The target is the phosphatase NudJ from Neiella.

Target sequence: MTERYRPNTTVAWVIESPEGFLFVEENIHGNMQFNQPAGHIEAGETLIEAAKRELHEETSLQLEPEGLVGIYQFPNQSGKVVYLRFCFYAKLAESPALLPIDPAIHACHWLSRDDIAKRSLRSQFVLTCTDDYIAGKRFSLDLLHCQLH

Starting minibinder: GRREFEALAAEAKAELAARRADPGARRKTVRLIALLIEVVEEQIRKGNLKPRVVDHLQKVGRKLFAQ

Folding the sequences together gives this model.
């Protein structure tokens, strides 16, 4: 009997403020790598619930997503895991203080697109998602339909 | 657990008060200490007392209080 393939379904955020875009810094096996606030959905969560939980855990922020930047499918470095990433966005009038609750997150940063391009990134999609947002790729949450509750 | 978070919150409140009375205090540090208090009190209310989270927020606090 063959198990059904299950991709790693994740949520992420592009968040813009006057001081730049929100990134988190994570120690991955001794290497500091930058990503958007992001993580796997958990059992029983809608995509929006997962996005809000991950954002709060990694940055202390509590935001409503304004829309999607895109939906991205890509392998991890080894090619053994495929991510299905739902990338949300928000634009803030002020740059709030950031504090990671999740011990896996070393630090939170407001950085320009050019600054993040110079850092060690968790994947090429860190920059791709940011650039898609800057290019105006923003889609309504009305495309998301959920009947989990 | 809970006792460590309560101690951290009490220490952070004292640090915040001292820095609000200091015209030379760094604005970002003051805001981060205020946020730490809110986060710690939220974890207490929710019962989210995981040892790794307690250790992490204690480390965050120590770095902020040293600034």
């Amino acid at each position: 009997m063959t198990e059904r393939y299950r991709p790693n379904t994740t949520v992420a955020w592009v968040i813009e403020s006057p001081e730049g875009f929100l990134f988190v810094e994570e120690n991955i096996h001794g290497n500091m790598q930058f990503n958007q606030p992001a993580g796997h959905i958990e059992a029983g969560e809608t995509l929006i619930e997962a996005a809000k939980r991950e954002l709060h855990e990694e940055t202390s922020l509590q935001l409503e997503p304004e829309g999607l930047v895109g939906i991205y499918q890509f392998p991890n470095q080894s090619g053994k895991v495929v991510y299905l990433r739902f990338c949300f966005y928000a634009k803030l009038a002020e740059s709030p203080a950031l504090l990671p609750i999740d011990p896996a997150i070393h630090a939170c940063h407001w950085l320009s697109r050019d600054d993040i391009a110079k850092r060690s990134l968790r994947s090429q999609f860190v920059l791709t998602c940011t650039d898609d947002y800057i290019a105006g790729k923003r889609f309504s949450l009305d495309l998301l339909h959920c009947q989990l509750h | 657990g809970r006792r460590e978070f309560e101690a951290l919150a009490a220490e952070a409140k004292a640090e915040l008060a001292a820095r609000r009375a200091d015209p030379g205090a760094r604005r970002k540090t003051v805001r981060l200490i205020a946020l730490l208090i809110e986060v710690v009190e939220e974890q207490i209310r929710k019962g989210n007392l995981k040892p790794r989270v307690v250790d992490h927020l204690q480390k965050v606090g120590r770095k902020l209080f040293a600034q």

All structures and binding effects here are computed, not measured, and may be mistaken.

## Trial 1: Leu32 and Leu35

Predicted binding verdict for leucine 32 to glutamine and leucine 35 to alanine in the binder: much worse than the start. Both sit on helix 2, where Leu35 rests against target Ser60, Ala97, Leu98 and Leu99, and Leu32 grazes the last three. The variant has no reliable bound position, perhaps because this largely nonpolar patch loses its hydrophobic cover.

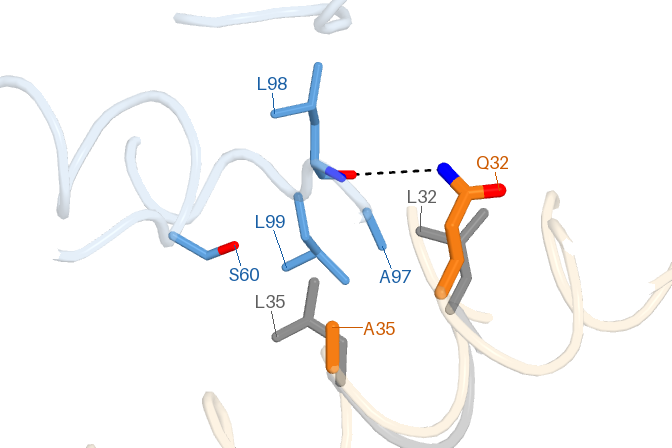
Leucine 32 to glutamine and leucine 35 to alanine, old side chains gray and new orange, with target Ser60, Ala97, Leu98 and Leu99 in blue. Each close-up shows one of several predicted models, with close polar atoms joined by dashes; a bond that most other predictions lack is treated as absent in the text.

## Trial 2: Arg31 and Leu35

Changing binder arginine 31 to tryptophan and leucine 35 to isoleucine sharply reduces predicted binding relative to the start. Arg31, on helix 2, only brushes target Ser95, Pro96 and Ala97. No dependable complex emerges, and either tryptophan's bulk or isoleucine's branching near the backbone could be responsible.

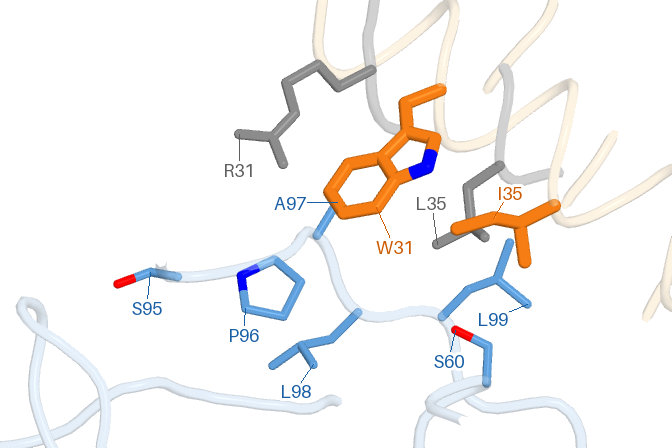
Arginine 31 to tryptophan and leucine 35 to isoleucine, beside target Ser60 and Ser95 through Leu99.

## Trial 3: Glu42 and Leu57

Glutamate 42 to glutamine and leucine 57 to methionine on the binder: predicted binding far down against the start. Glu42, on helix 2, hydrogen-bonds to target His56, while Leu57, on helix 3, skims target Leu99, Pro100 and Ile101. Removing the charge may weaken that bond, but the variant's placement is too uncertain to tell.

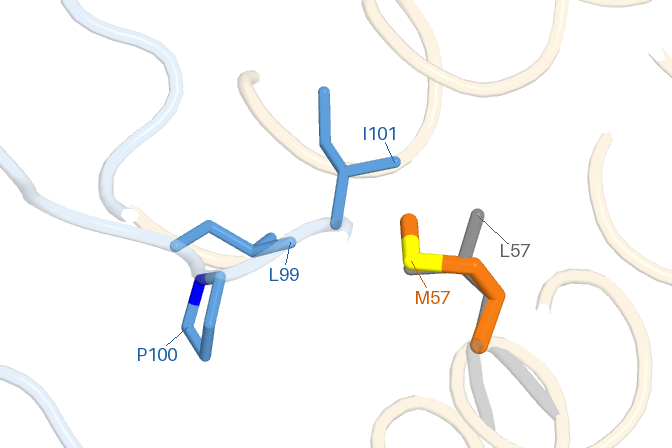
Leucine 57 to methionine, overlaid on the earlier pose, near target Leu99, Pro100 and Ile101.

## Trial 4: Leu35 and Glu42

For binder leucine 35 to phenylalanine with glutamate 42 to glutamine, the computed verdict is much weaker binding than the start. The variant finds no convincing position. A rigid ring may fit poorly between target Ser60 and Leu99, or the neutral amide may be a poorer partner for target His56.

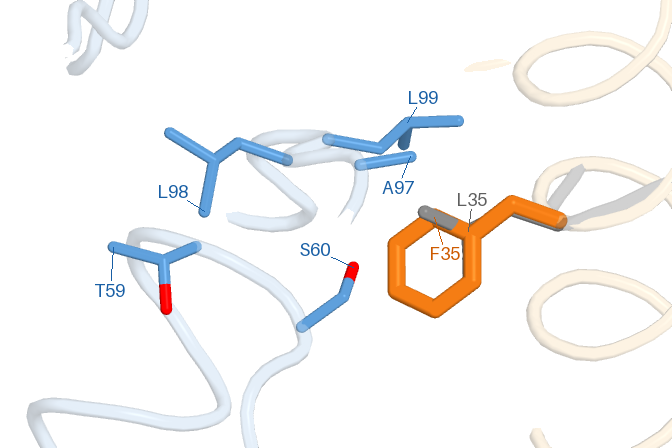
Leucine 35 to phenylalanine, overlaid on the earlier pose, with target Thr59, Ser60 and Ala97 through Leu99.

## Trial 5: Glu42 and His56

Mutating binder glutamate 42 to alanine and histidine 56 to asparagine greatly reduces expected binding compared with the start. Binder His56, on helix 3, hydrogen-bonds to the backbone of target Pro100 and lies against Pro100, Ile101 and Pro103. The variant, which cannot be placed reliably, lacks both this ring and the carboxylate that reaches the target's own His56.

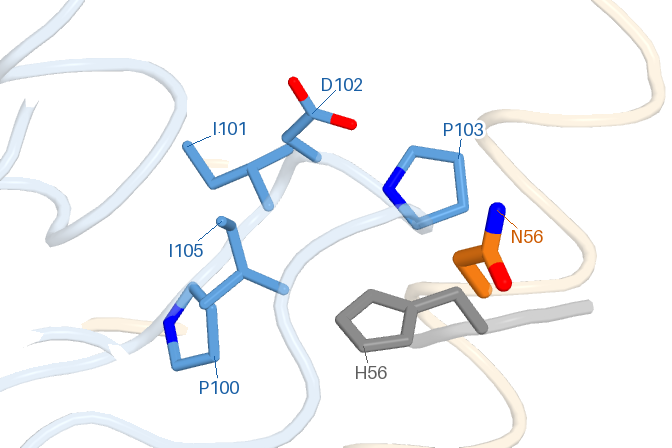
Histidine 56 to asparagine, with target Pro100 through Pro103 and Ile105.

## Trial 6: His56

Histidine 56 to methionine on the binder: modelled binding far below the start. This mutation alone leaves no credible complex. Methionine is hydrophobic but cannot donate the hydrogen bond to target Pro100, suggesting that nonpolar contact is not enough here.

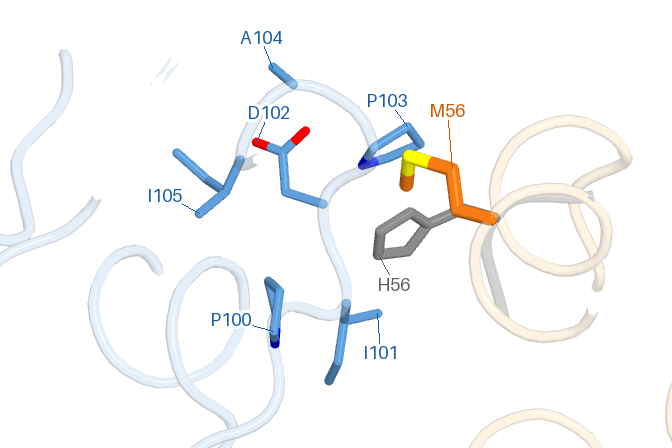
Histidine 56 to methionine, overlaid on the earlier pose, along target Pro100 through Ile105.

## Trial 7: Leu35 and Leu57

The predicted verdict on binder leucine 35 to isoleucine and leucine 57 to phenylalanine is far poorer binding than the start. Both side chains near target Leu99 stay hydrophobic, yet the bound arrangement becomes uncertain. Shape probably matters, though the two effects cannot be separated.

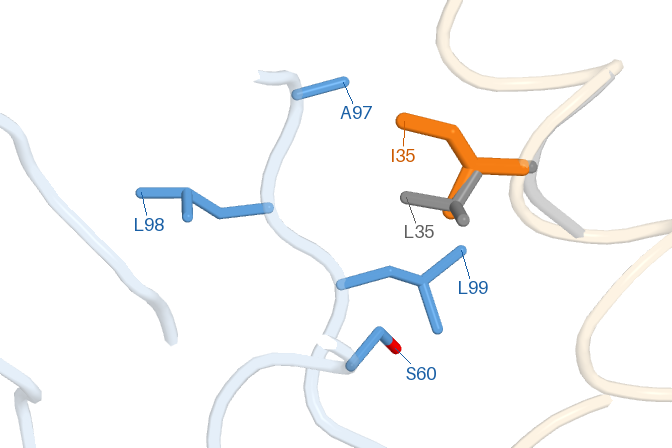
Leucine 35 to isoleucine, overlaid on the earlier pose, facing target Ser60 and Ala97 through Leu99.

## Trial 8: Leu35

Changing binder leucine 35 to asparagine cuts predicted binding steeply from the start. Asparagine is close to leucine in size but polar, and no trustworthy placement remains. The patch formed by target Ser60, Ala97, Leu98 and Leu99 appears to need a nonpolar partner.

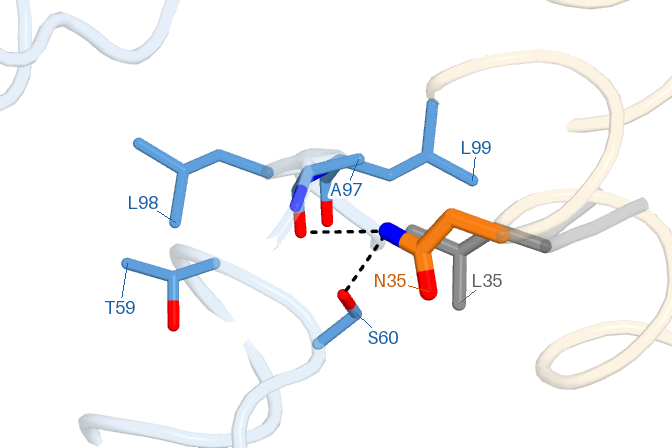
Leucine 35 to asparagine, with target Thr59, Ser60 and Ala97 through Leu99.

## Trial 9: His56

Histidine 56 to tyrosine on the binder: computed binding far down against the start. The complex is no longer well defined. Tyrosine keeps a ring, but its hydrogen-bond donor lies farther out, so it probably cannot reproduce histidine's fit to the backbone of target Pro100.

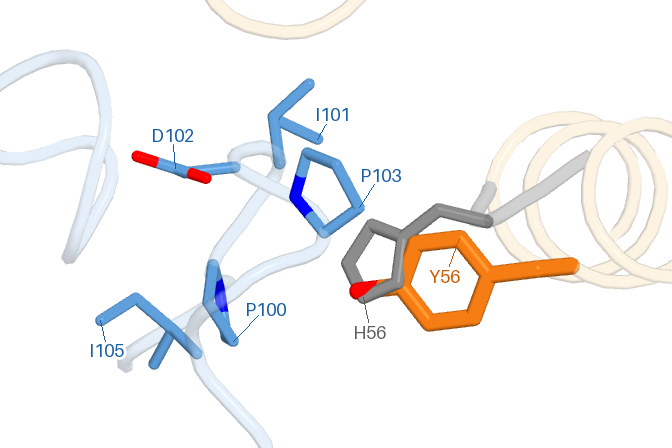
Histidine 56 to tyrosine, beside target Pro100 through Pro103 and Ile105.

## Trial 10: Arg52 and Leu57

Predicted verdict for binder arginine 52 to glutamate and leucine 57 to methionine: much weaker binding than the start. These helix 3 residues touch the target only lightly, Arg52 at Pro103 and Leu57 at Leu99 through Ile101. Such slight contacts do not explain why the variant loses a reliable position.

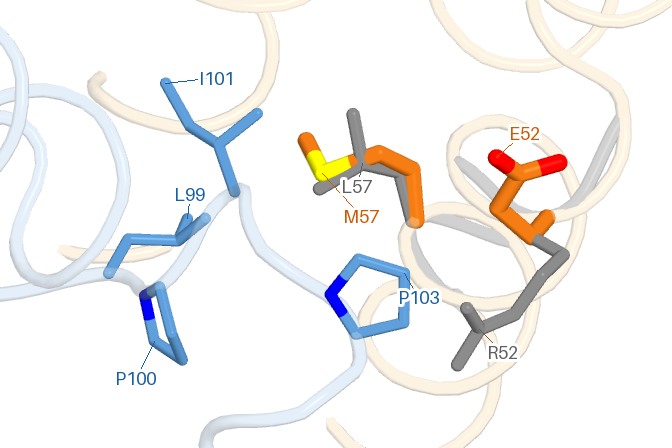
Arginine 52 to glutamate and leucine 57 to methionine, overlaid on the earlier pose, with target Leu99, Pro100, Ile101 and Pro103.

## Trial 11: His56

Trimming binder histidine 56 to alanine greatly reduces modelled binding relative to the start. A methyl group offers neither the bond to target Pro100 nor a ring to cover the loop, and the variant has no clear placement. All four replacements are consistent with a need for histidine's particular shape and polarity.

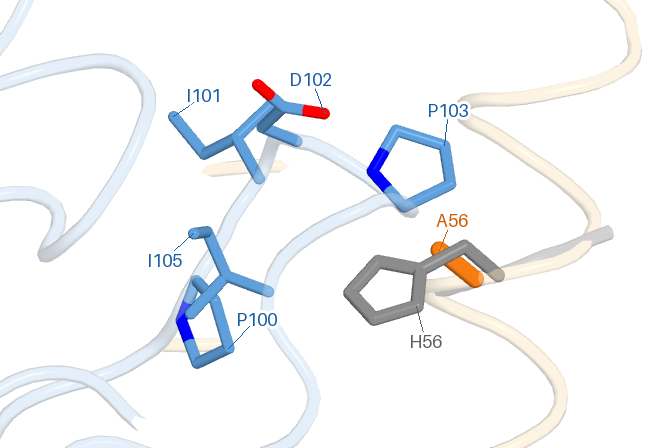
Histidine 56 to alanine, overlaid on the earlier pose, near target Pro100 through Pro103 and Ile105.

## Trial 12: Leu36 and Glu42

Leucine 36 to valine and glutamate 42 to serine on the binder: predicted binding far below the start. Both helix 2 side chains shorten, so the packing against target Leu99 and the hydrogen bond to target His56 dwindle to glancing contacts. Binder Val53 also loses its packing against target Pro103, and binder His56 against Pro100, suggesting a wider loosening.

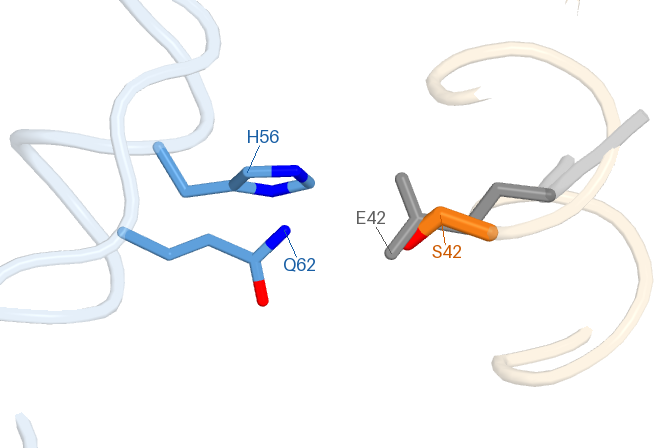
Glutamate 42 to serine, with target His56 and Gln62.

## Trial 13: Val60 and Lys63

Predicted binding verdict for valine 60 to glutamine and lysine 63 to arginine in the binder: improved over the start. On helix 3, Gln60 keeps valine's contact with target Leu99 and extends to Pro100. Arg63 brushes target His106, whereas lysine has no steady partner, and binder Leu32 settles against target Ala97. Longer reach may explain the gain, though neither mutation is tested alone. Both carry forward into the best design so far.

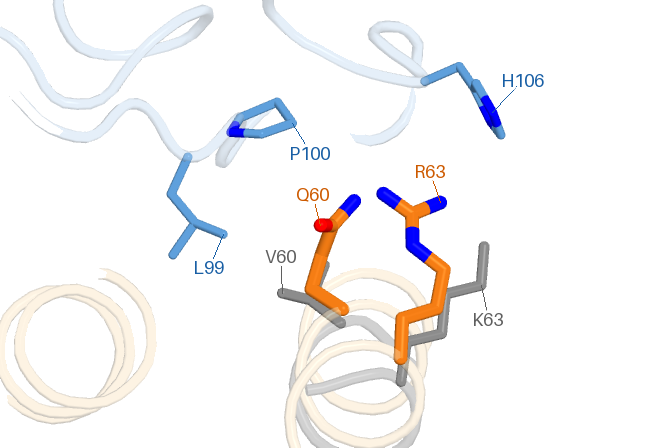
Valine 60 to glutamine and lysine 63 to arginine, with target Leu99, Pro100 and His106.

## Trial 14: Glu42 and Lys46

Changing binder glutamate 42 to leucine and lysine 46 to arginine sharply reduces predicted binding relative to the best design so far. Leu42 cannot hydrogen-bond to target His56 and merely grazes it. Position 46 on helix 2, previously without a stable contact, now brushes the same histidine, apparently too little to compensate.

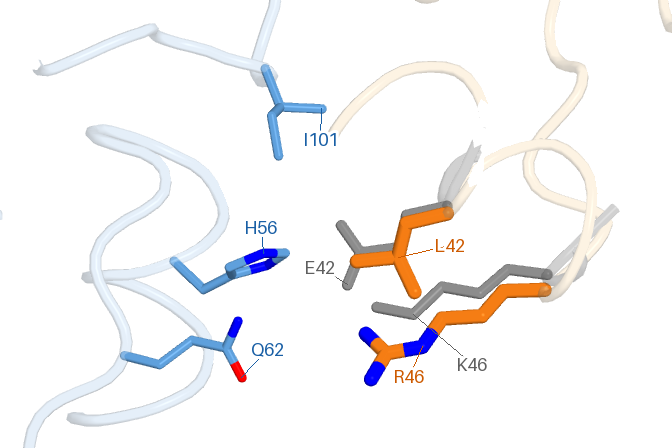
Glutamate 42 to leucine and lysine 46 to arginine, near target His56, Gln62 and Ile101.

## Trial 15: Leu32

Leucine 32 to alanine on the binder: predicted binding up against the best design so far. Close packing against target Ala97 becomes a light touch, so the contacts do not explain the gain. A smaller side chain might let the helices settle differently. Ala32 carries forward with Gln60 and Arg63.

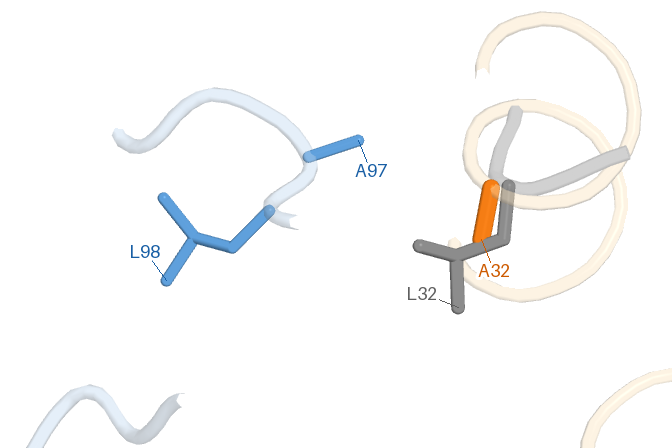
Leucine 32 to alanine, beside target Ala97 and Leu98.

## Trial 16: Leu35 and Arg52

For binder leucine 35 to phenylalanine and arginine 52 to phenylalanine, the computed verdict is much worse binding than the best design so far. Both keep their target partners: Ser60 and Ala97 through Leu99 for Phe35, and Pro103 for Phe52. Binder Gln43 and Leu57 gain packing against target Ile101 and Leu99 respectively, while binder Val53 loses its hold on Pro103. These shifts do not clearly account for so large a drop.

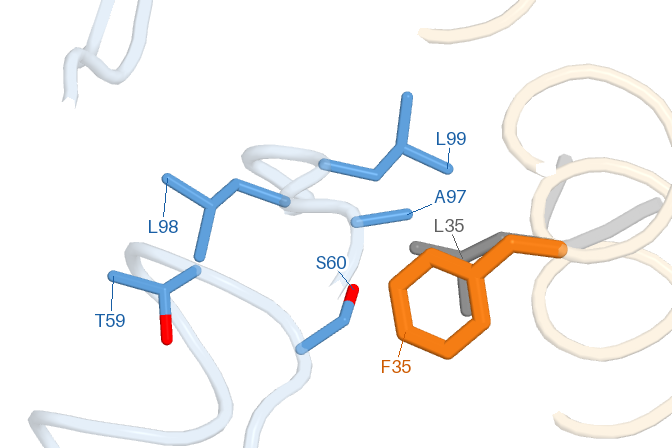
Leucine 35 to phenylalanine, with target Thr59, Ser60 and Ala97 through Leu99.

## Trial 17: Glu42 and Gln60

Mutating binder glutamate 42 to proline and glutamine 60 to methionine greatly reduces expected binding relative to the best design so far. In that design, Glu42 only skims target His56, and Gln60 hydrogen-bonds to the backbone of target His106. Proline loses the light contact and may distort helix 2. Methionine still lies against target Leu99 and Pro100 but gives up the hydrogen bond.

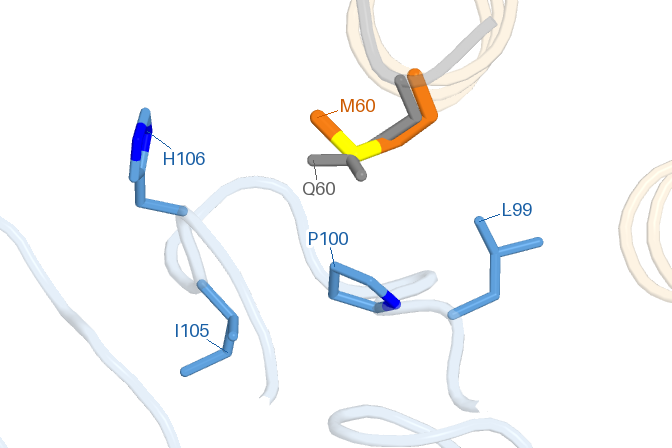
Glutamine 60 to methionine, with target Leu99, Pro100, Ile105 and His106.

## Trial 18: Lys28

Lysine 28 to arginine on the binder: predicted binding about level with the best design so far. The salt bridge from helix 2 to target Glu19 fades to a slight contact, so either it contributes little or a nearby positive charge suffices. Lys28 stays.

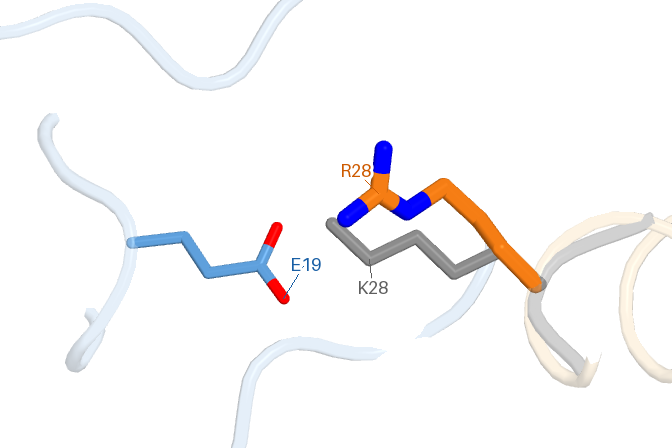
Lysine 28 to arginine, beside target Glu19.

## The final design

The best design overall comes from trial 15 and carries Ala32, Gln60 and Arg63. It is predicted to bind far better than the start, with a confidently modelled interface.

Final sequence: GRREFEALAAEAKAELAARRADPGARRKTVRAIALLIEVVEEQIRKGNLKPRVVDHLQKQGRRLFAQ

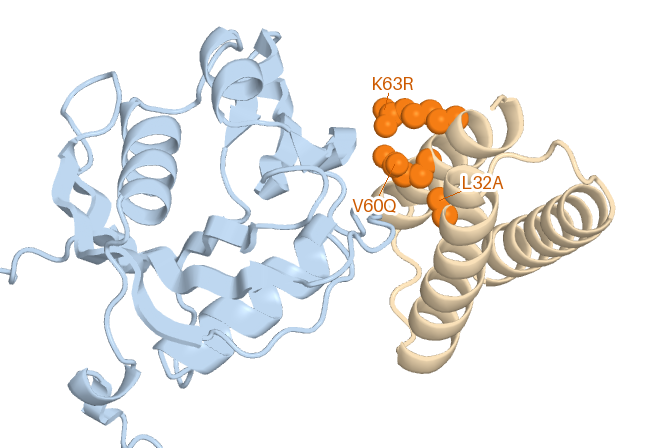
The final complex, target pale blue and binder pale orange, with side chains that differ from the start as orange spheres.

## What this target wants

The predictions favor two helices covering the target loop from Ala97 to His106. On binder helix 2, they favor aliphatic side chains: Leu35 against target Ser60 and Ala97 through Leu99, Leu36 against Leu99, and Val39 against Leu99 and Ile101, with a small alanine at 32. Lysine and arginine serve about equally at binder position 28.

On helix 3, they favor side chains that both pack and hydrogen-bond to the loop's backbone. Binder His56 bonds to target Pro100 and Asp102, while Gln60 and Arg63 bond to target His106, whose side chain Arg63 also engages. Binder Arg52 and Val53 cover target Pro103.

The predictions argue most directly against replacing binder His56 or putting polar asparagine at 35. Keeping Glu42 and avoiding other hydrophobic shapes at 35 also look prudent, although that evidence comes only from paired mutations.